# An antibody Fv against the carrier domain of nonribosomal peptide synthetase 2

The surface this Fv covers is a highly charged helix near the N-terminus of the target, together with the loop that follows it. The target is the carrier domain of nonribosomal peptide synthetase 2 from *Cochliobolus heterostrophus*. All structures and binding changes here are computed predictions, not measurements.

Target sequence: EQWSKQEEKLRDVMLEALGADHESMSKNTSFYELGMDSISVIGVTQSLKQSGFTKVTTSMILQCPTIRRLAKSLAANS

Starting design: VH: QVQLVQSGAEVKKPGASVKVSCKASGYTFTNFSMHWVRQAPGQGLEWMGEIRPKNGNTNYNEKFKSRVTMTRDTSTSTVYMELSSLRSEDTAVYYCARKLPSSGFNLWGQGTTVTVSS VL: DIQMTQSPSSLSASVGDRVTITCRASQGINDKLAWYQQKPGKAPKLLIYSADLLQTGVPSRFSGSGSGTDFTFTISSLQPEDIATYYCQQYYSLPYTFGQGTKLEIK

Predicted structure:
Amino acid sequence: EQWSKQEEKLRDVMLEALGADHESMSKNTSFYELGMDSISVIGVTQSLKQSGFTKVTTSMILQCPTIRRLAKSLAANS
Amino acid sequence: QVQLVQSGAEVKKPGASVKVSCKASGYTFTNFSMHWVRQAPGQGLEWMGEIRPKNGNTNYNEKFKSRVTMTRDTSTSTVYMELSSLRSEDTAVYYCARKLPSSGFNLWGQGTTVTVSS
Amino acid sequence: DIQMTQSPSSLSASVGDRVTITCRASQGINDKLAWYQQKPGKAPKLLIYSADLLQTGVPSRFSGSGSGTDFTFTISSLQPEDIATYYCQQYYSLPYTFGQGTKLEIK
């Protein structure tokens, strides 16, 4: 499976932020299945902003809770 | 706080072995590979090998493969690197470092100085 | 094994200067290249990965570019705290290998 640079960067940030096993994350794996909830999404948002995704919001992550969808949403809003 | 804390400095004689520990805290230990990189005095960085803490699988640089053993203890979130048949050119600072799948080494231990002298 | 050759081995520059360091791989490594800063007595610190992606918490004056075999690291406006040795590193294939380092000093 091919990963874009932005998808790879998102994956690394999300794996660390959620404490998830890298073998359990595909582009289509829901962040909710990896333990994200309405509280932890705040920390996830901060981690993404600190990594350079400065326009990301909690709403975006909640609405686009996979690498594929979040990467697509971030590209559309740039 | 996310950190890697290594065991203290060691002085060894040629022919001996050294075992350096690296304790991880602040993240899920089994999720990311752990690597060992050494640096001889005044020299650059040299990758020695890696261990996957989840299953204990290793990949060693062929240069060290006959003398290096990497292990882990998941109950203490600690990896170990043992280097045997030490020689003076093994004098170096030994670092553990964590790698994420798509990035370089983004978390490093403080380093452990191993001095091999007669 | 993939050899990484840095240029220059050392350089001296003034505060505010643009600094460029190059790194060449002996065979193609796509974009799997990282840059590290190391100060005396300290562990290396990751600055750039995937050739051009800035690590979290790293100032934006640091940047990288390149793919394949030729890579460039740039400090856009040198600051006094940037005195260090800089290393490139490929993580495309085992064994991972580092460049020999570039020692940067302030005039």

Numbering runs sequentially along each chain and follows no antibody scheme. Binder residues are marked VH or VL.

The target helix presents K5, E8, K9, R11, D12, L15 and E16, and the loop runs from G19 to E23. In the starting model, VL meets the beginning of the helix, CDR-H3 lies across its middle, and CDR-H1 and CDR-H2 reach the loop. Each step changes the running best and is compared with it.

## The VH loops over the target helix and loop

Step 1 is VH F32R/R52S, and predicted binding by this variant trails far behind that of the starting design. VH F32 in CDR-H1 originally rests against target L15, while VH R52 in CDR-H2 forms a salt bridge with target E23. The substitutions put a charge beside a hydrophobic side chain and remove one from beside an acid. The model cannot place the variant reliably, so its contacts are unknown, and either change could be responsible.

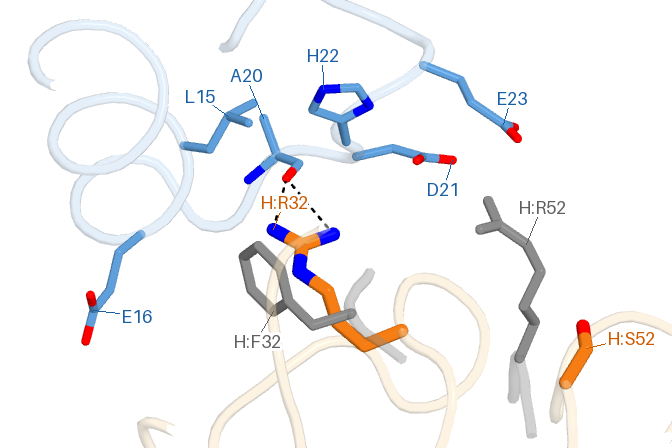
VH F32R/R52S near target L15, E16 and E23, with old side chains in gray, new ones in orange and target residues in blue. Dashes in these pictures mark polar contacts in a single prediction; a bond that most other predictions lack is treated as absent in the text.

In step 2, the VH L100E variant shows much poorer predicted binding. This CDR-H3 leucine lies against target D12, with target E16 nearby. No dependable pose emerges for the glutamate, but repulsion is a reasonable inference, since it would bring another carboxylate to an already acidic stretch of helix.

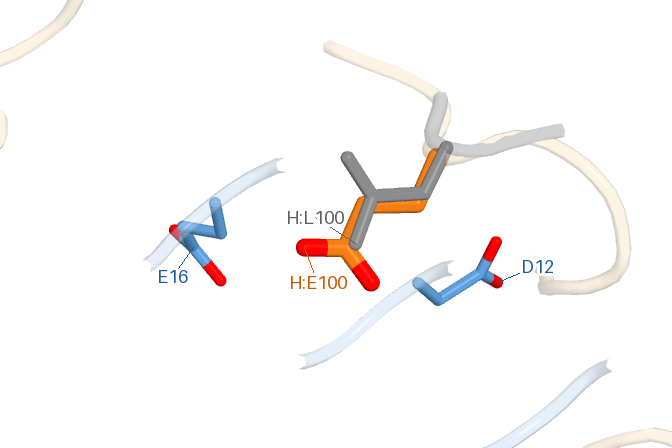
VH L100E laid onto the earlier design's pose, beside target D12 and E16.

Step 3 makes the substitution VH S102I, after which the Fv is expected to bind far less strongly. The serine sits against target E8 and hydrogen bonds to target R11 and D12, with its backbone also bonding to D12. Isoleucine has no hydroxyl and adds branched bulk in this polar spot. Either feature could explain why the model finds no convincing complex.

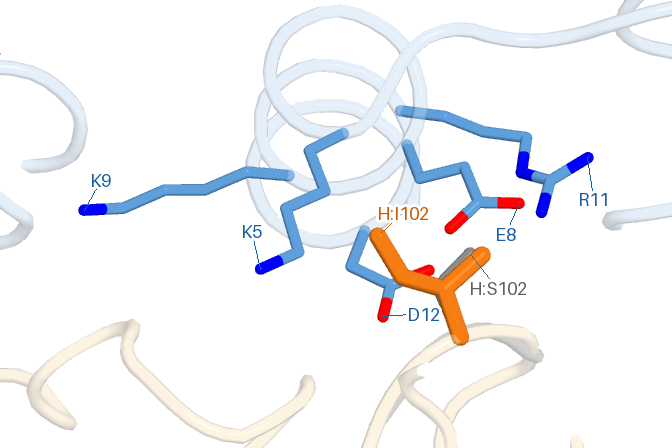
VH S102I laid onto the earlier design's pose, among target E8, R11 and D12.

Step 4 is VH S102H, which according to the model likely diminishes binding a great deal. Histidine can donate and accept hydrogen bonds, yet it gives no trustworthy pose in place of the serine that engages target E8, R11 and D12. Polarity alone seems insufficient, and the ring may simply be too large. The starting design remains the running best.

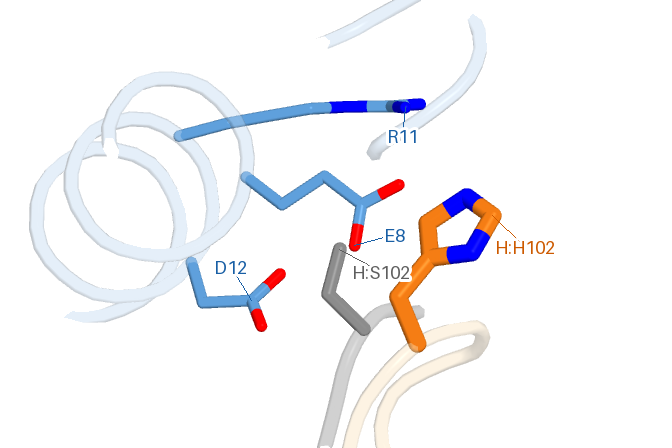
VH S102H with target E8, R11 and D12.

## CDR-L2 and CDR-H1 on the flanks

In step 5, the VL T56M substitution is roughly neutral with respect to predicted affinity. The CDR-L2 threonine touches target Q50 and hydrogen bonds to target S51, away from the main patch. Methionine keeps the Q50 contact and gives up the hydrogen bond, while VL S50 and L53 settle against target K5. The lost bond may be worth little, or the new packing may offset it. The substitution is not kept.

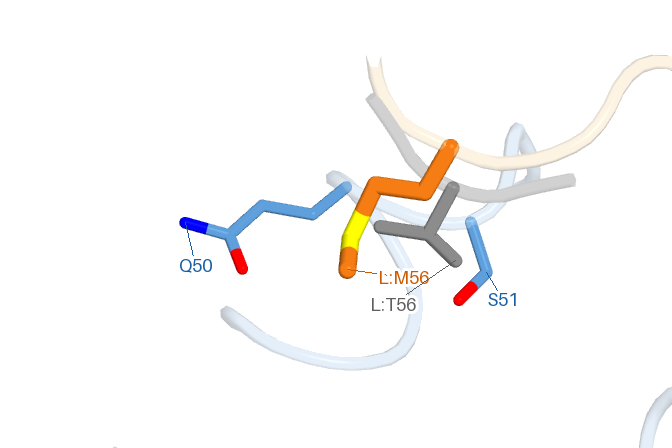
VL T56M beside target Q50 and S51.

With VH N31T in step 6, modelled binding improves, and this variant becomes the running best. The asparagine hydrogen bonds to the backbone of target G19 and A20, lies against A20 and D21, and bonds through its own backbone to target H22. Threonine retains only the bond to G19. Elsewhere, VH F32 gains contact with target E16, and VL S50 and L53 with target K5.

The edited residue's own contacts do not explain the gain, and the same K5 packing appears in step 5 without benefit. Possibly the compact, branched threonine helps CDR-H1 sit better as a whole.

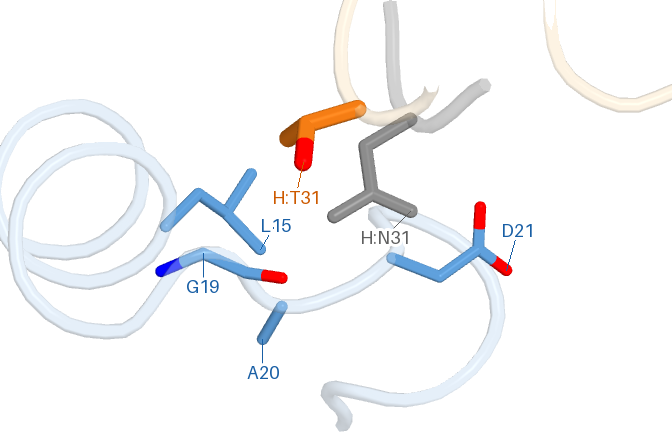
VH N31T with target L15, G19, A20 and D21.

Step 7 is VL S50G/L53E, whose computed binding falls far short of the running best. Both original CDR-L2 residues lean on target K5, and the backbone of VL S50 hydrogen bonds to it. Glycine may loosen the loop, and glutamate replaces a hydrophobic surface with a charge that prefers water. With no reliable pose and both changes made together, the cause stays open.

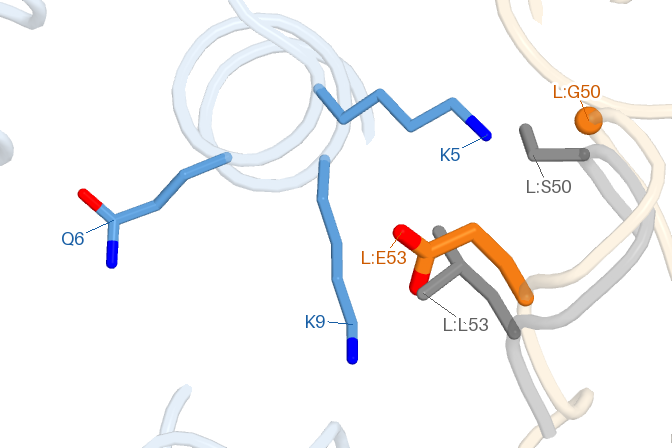
VL S50G/L53E near target K5, Q6 and K9.

In step 8, the VL S50L variant shows better predicted binding and is carried forward alongside VH N31T. Like serine, leucine makes the backbone hydrogen bond to target K5, but its side chain lies against target E8 instead of K5. CDR-H3 adjusts too: VH S102 trades its side-chain bond with target D12 for one with E8, while VH S103 engages D12 through both backbone and side chain.

Glutamate and lysine have hydrocarbon stems beneath their charged tips. Covering such a stem plausibly helps here, although the rearranged hydrogen bonds may also contribute.

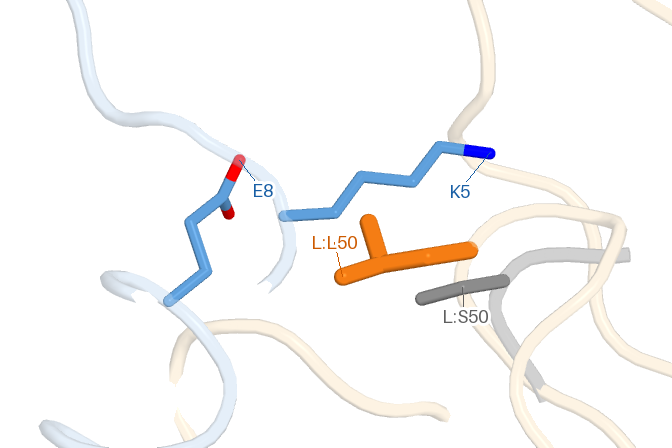
VL S50L beside target K5 and E8.

Step 9 applies VH F32Y/R52N, and the Fv is expected to bind about as strongly as before. VH F32 contacts target L15 and E16, whereas tyrosine hydrogen bonds to E16. At VH position 52, the salt bridge to target E23 gives way to a hydrogen bond with target D21 and contact with H22.

VH T31 gains contacts with target L15 and A20, but the salt bridges from VH K54 to target D21 and from VH R98 to target E16 disappear. Gains and losses seem to cancel, and the pair is not kept. It does show that a design can do without VH R52.

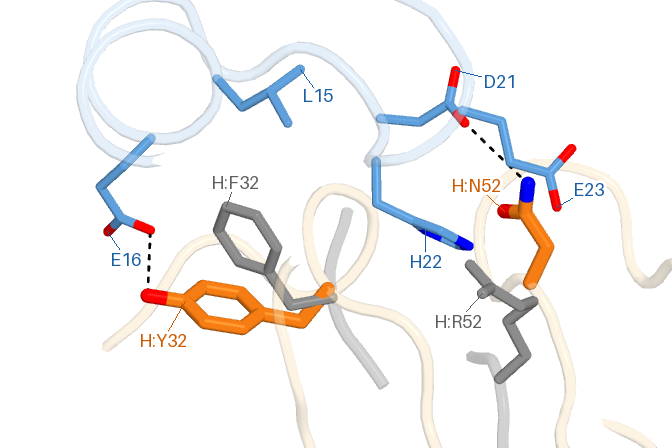
VH F32Y/R52N with target L15, E16, D21, H22 and E23.

## CDR-H3 and CDR-L2 along the helix

Step 10 is VH S102N, and the model indicates that it likely weakens binding severely. In the running best, the serine hydrogen bonds to target E8 and R11 and, through its backbone, to D12. Asparagine is polar and only modestly larger, yet the variant cannot be positioned with confidence. Taken with isoleucine and histidine, this suggests a site with room for little more than serine's hydroxyl.

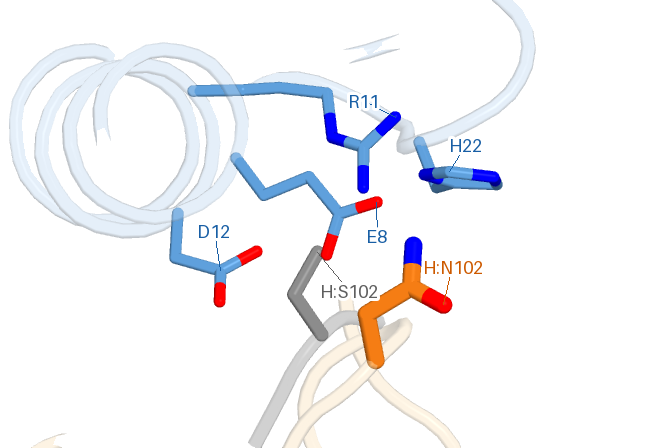
VH S102N among target E8, R11, D12 and H22.

In step 11, the VL L53D substitution reduces predicted affinity. Leucine at this point rests on target K9. Aspartate keeps that contact and adds salt bridges to target K5 and K9, while VL D31 loses its packing against K5 and VH S102 switches a hydrogen bond from target E8 back to D12. Exposed salt bridges often return little, because both partners must shed water to form them. That cost, or crowding of negative charge beside VL D52, may outweigh the new pairing.

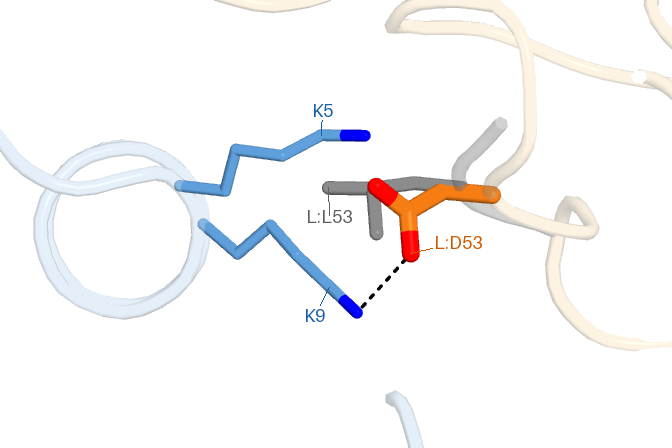
VL L53D with target K5 and K9.

With VH T28S/S103R in step 12, computed binding weakens sharply. VH T28 only grazes target G19, and serine sits more closely against it. VH S103 holds target D12 through backbone and side-chain hydrogen bonds, which arginine replaces with a salt bridge. Next door, VH S102 loses its bonds to target E8 and R11 and gains one to D12. The long arginine may disturb the fit of CDR-H3, though this step does not separate its effect from that of VH T28S.

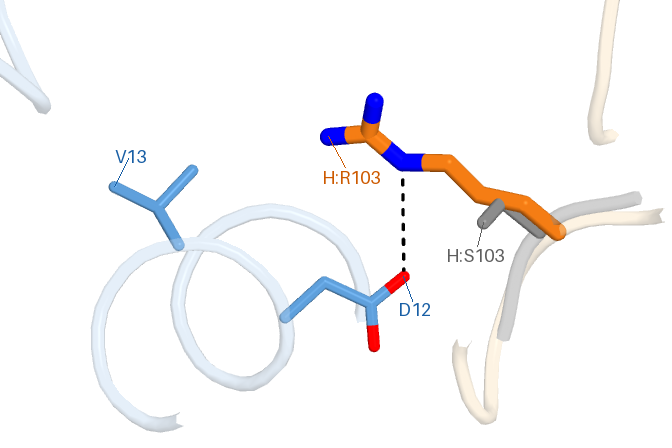
VH S103R beside target D12 and V13.

Step 13 is VH P101N/VL L50F, and its predicted binding lags well behind that of the running best. The proline nestles against target L15 and H22, and the leucine covers target E8 while its backbone bonds to K5. Asparagine would remove both a hydrophobic ring and a constraint on CDR-H3, and phenylalanine may be too bulky for its site. No credible pose is available to distinguish these ideas. The running best is still the design from step 8.

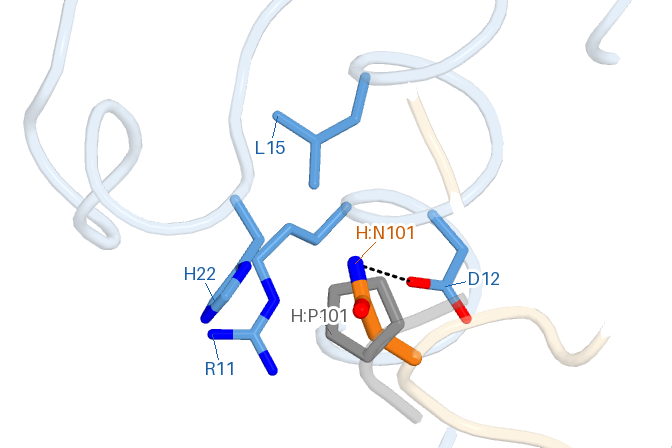
VH P101N with target R11, D12, L15 and H22.

## The two ends of the site

In step 14, the VH R52I/VL D31W variant shows better modelled binding and becomes the running best. Isoleucine lies against target E23 where arginine made a salt bridge. In CDR-L1, VL D31 pairs with target K5 but also sits near the like charge of target E8. Tryptophan removes both the attraction and the repulsion and spreads across target S4, K5 and E8.

VH T30 also picks up hydrogen bonds to target D21 and H22, and VH T31 takes over contact with target L15 from VH F32. The bond from VH T31 to target G19 and the salt bridge from VH R98 to target E16 are lost. Both substitutions exchange charge pairing for packing, but neither can be credited alone.

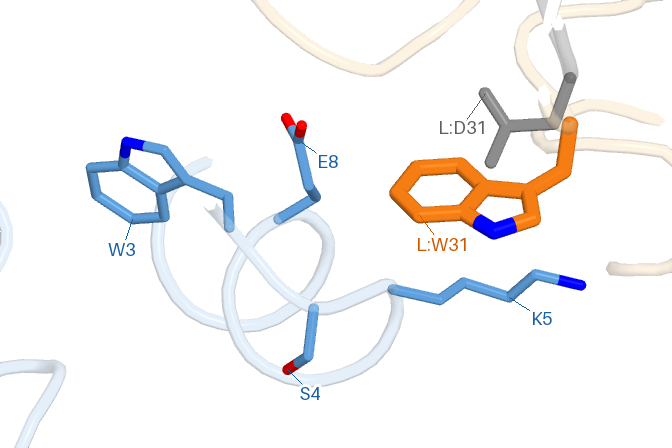
VL D31W with target W3, S4, K5 and E8.

Step 15 introduces VL L53V, and the Fv is predicted to bind about as strongly as the running best. Leucine lies against target K9, while the shorter valine hardly reaches it. Close packing here therefore seems to matter little, which suggests that aspartate's penalty in step 11 comes more from its charge than from its size. Leucine stays.

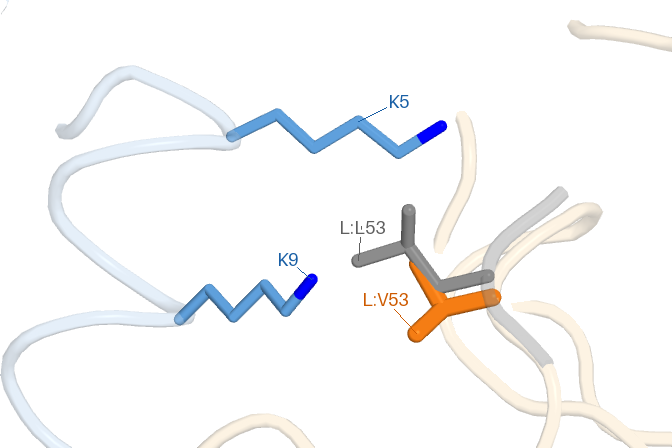
VL L53V near target K5 and K9.

## CDR-H1 and its neighbors at the target loop

Step 16 is VH T31F, which from what the model says likely diminishes binding greatly. Threonine now touches target L15 and hydrogen bonds to the backbone of target A20. Phenylalanine lies across target G19, A20 and D21, with no hydroxyl to offer. VH T28 loses contact with target G19, and VH T30 loses its bonds to target D21 and H22. The ring probably pushes its neighbors off the loop, consistent with compact threonine also outperforming asparagine here.

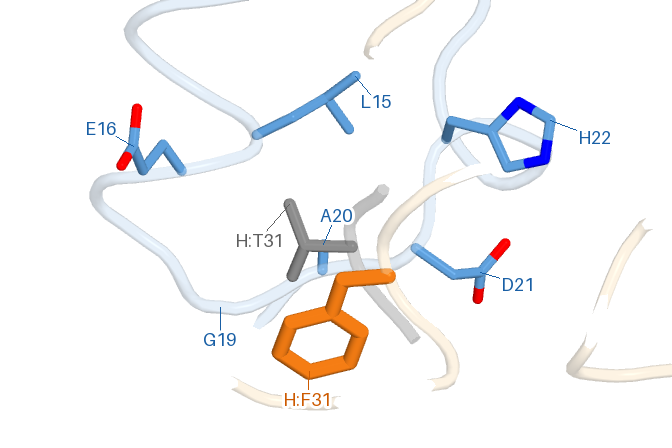
VH T31F with target L15, G19, A20, D21 and H22.

In step 17, the VH T28H/L100R substitutions reduce predicted affinity by a wide margin. Histidine keeps threonine's contact with target G19 and adds a hydrogen bond to its backbone. Arginine keeps leucine's contact with target D12 and adds salt bridges to D12 and E16.

Those contacts look favorable and do not explain the result. The cost may lie nearby: although VH T31 gains contacts along the target loop, VH T30 again loses its bonds to target D21 and H22, and VH S33 loses its bond to H22. Either substitution could cause that shift, and neither is kept.

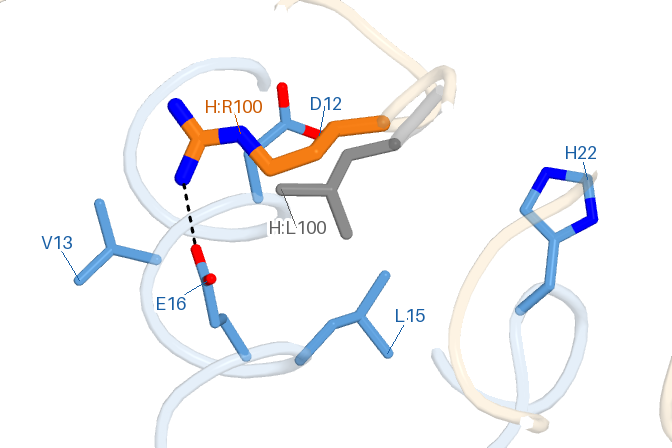
VH L100R with target D12, L15, E16 and H22.

With VH T30S in step 18, predicted binding holds about steady. Serine reproduces threonine's hydrogen bond to target D21 and its backbone-to-backbone bond with target H22, so the methyl group appears dispensable. The running best keeps threonine.

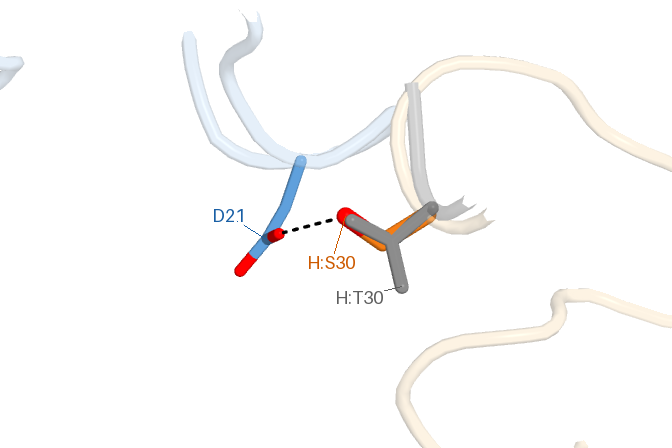
VH T30S beside target D21.

## The whole interface

The overall best design comes from step 14 and carries VH N31T/R52I and VL D31W/S50L. It is predicted to bind far better than the starting design, and its interface is modelled with confidence.

Final design: VH: QVQLVQSGAEVKKPGASVKVSCKASGYTFTTFSMHWVRQAPGQGLEWMGEIIPKNGNTNYNEKFKSRVTMTRDTSTSTVYMELSSLRSEDTAVYYCARKLPSSGFNLWGQGTTVTVSS VL: DIQMTQSPSSLSASVGDRVTITCRASQGINWKLAWYQQKPGKAPKLLIYLADLLQTGVPSRFSGSGSGTDFTFTISSLQPEDIATYYCQQYYSLPYTFGQGTKLEIK

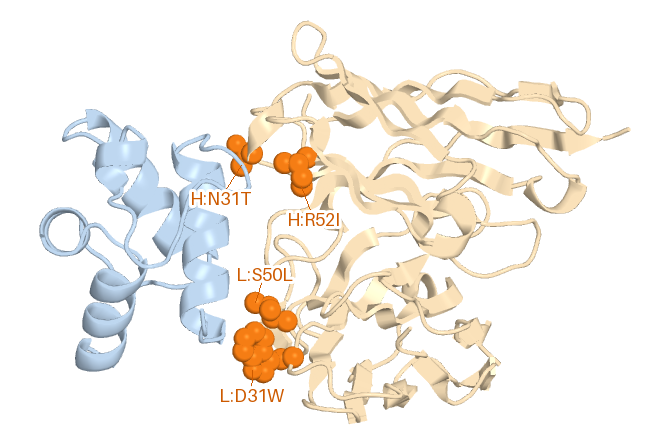
The final complex, with the target in pale blue, the binder in pale orange and side chains that differ from the start as orange spheres.

At the center of the helix, the predictions favor leaving CDR-H3 as it is. VH S102 fits among target E8, R11 and D12, and every larger residue tried there fares much worse. VH L100 and S103 meet target D12, and VH P101 covers target L15 and H22. An acid at VH position 100 is strongly disfavored, while the evidence against VH L100R, P101N and S103R comes only from paired substitutions.

Along the target loop, the predictions favor small hydroxyl side chains: threonine at VH position 31 and threonine or serine at VH position 30. VH S33 and K54 support them by engaging target H22 and D21, respectively. A bulky ring at VH position 31 is best avoided.

Toward the edges, they favor hydrophobic packing against the target's charged side chains, with leucine at VL position 50 and the combination of VL W31 and VH I52. Leucine or valine suits VL position 53 better than aspartate does. Salt bridges from VL K32 to target E8 and from VL D52 to target K5 remain in the final model, but no step that introduces a charged residue improves predicted binding. On this target, the predictions favor a close fit and an intact hydrogen-bond network over additional charge pairs.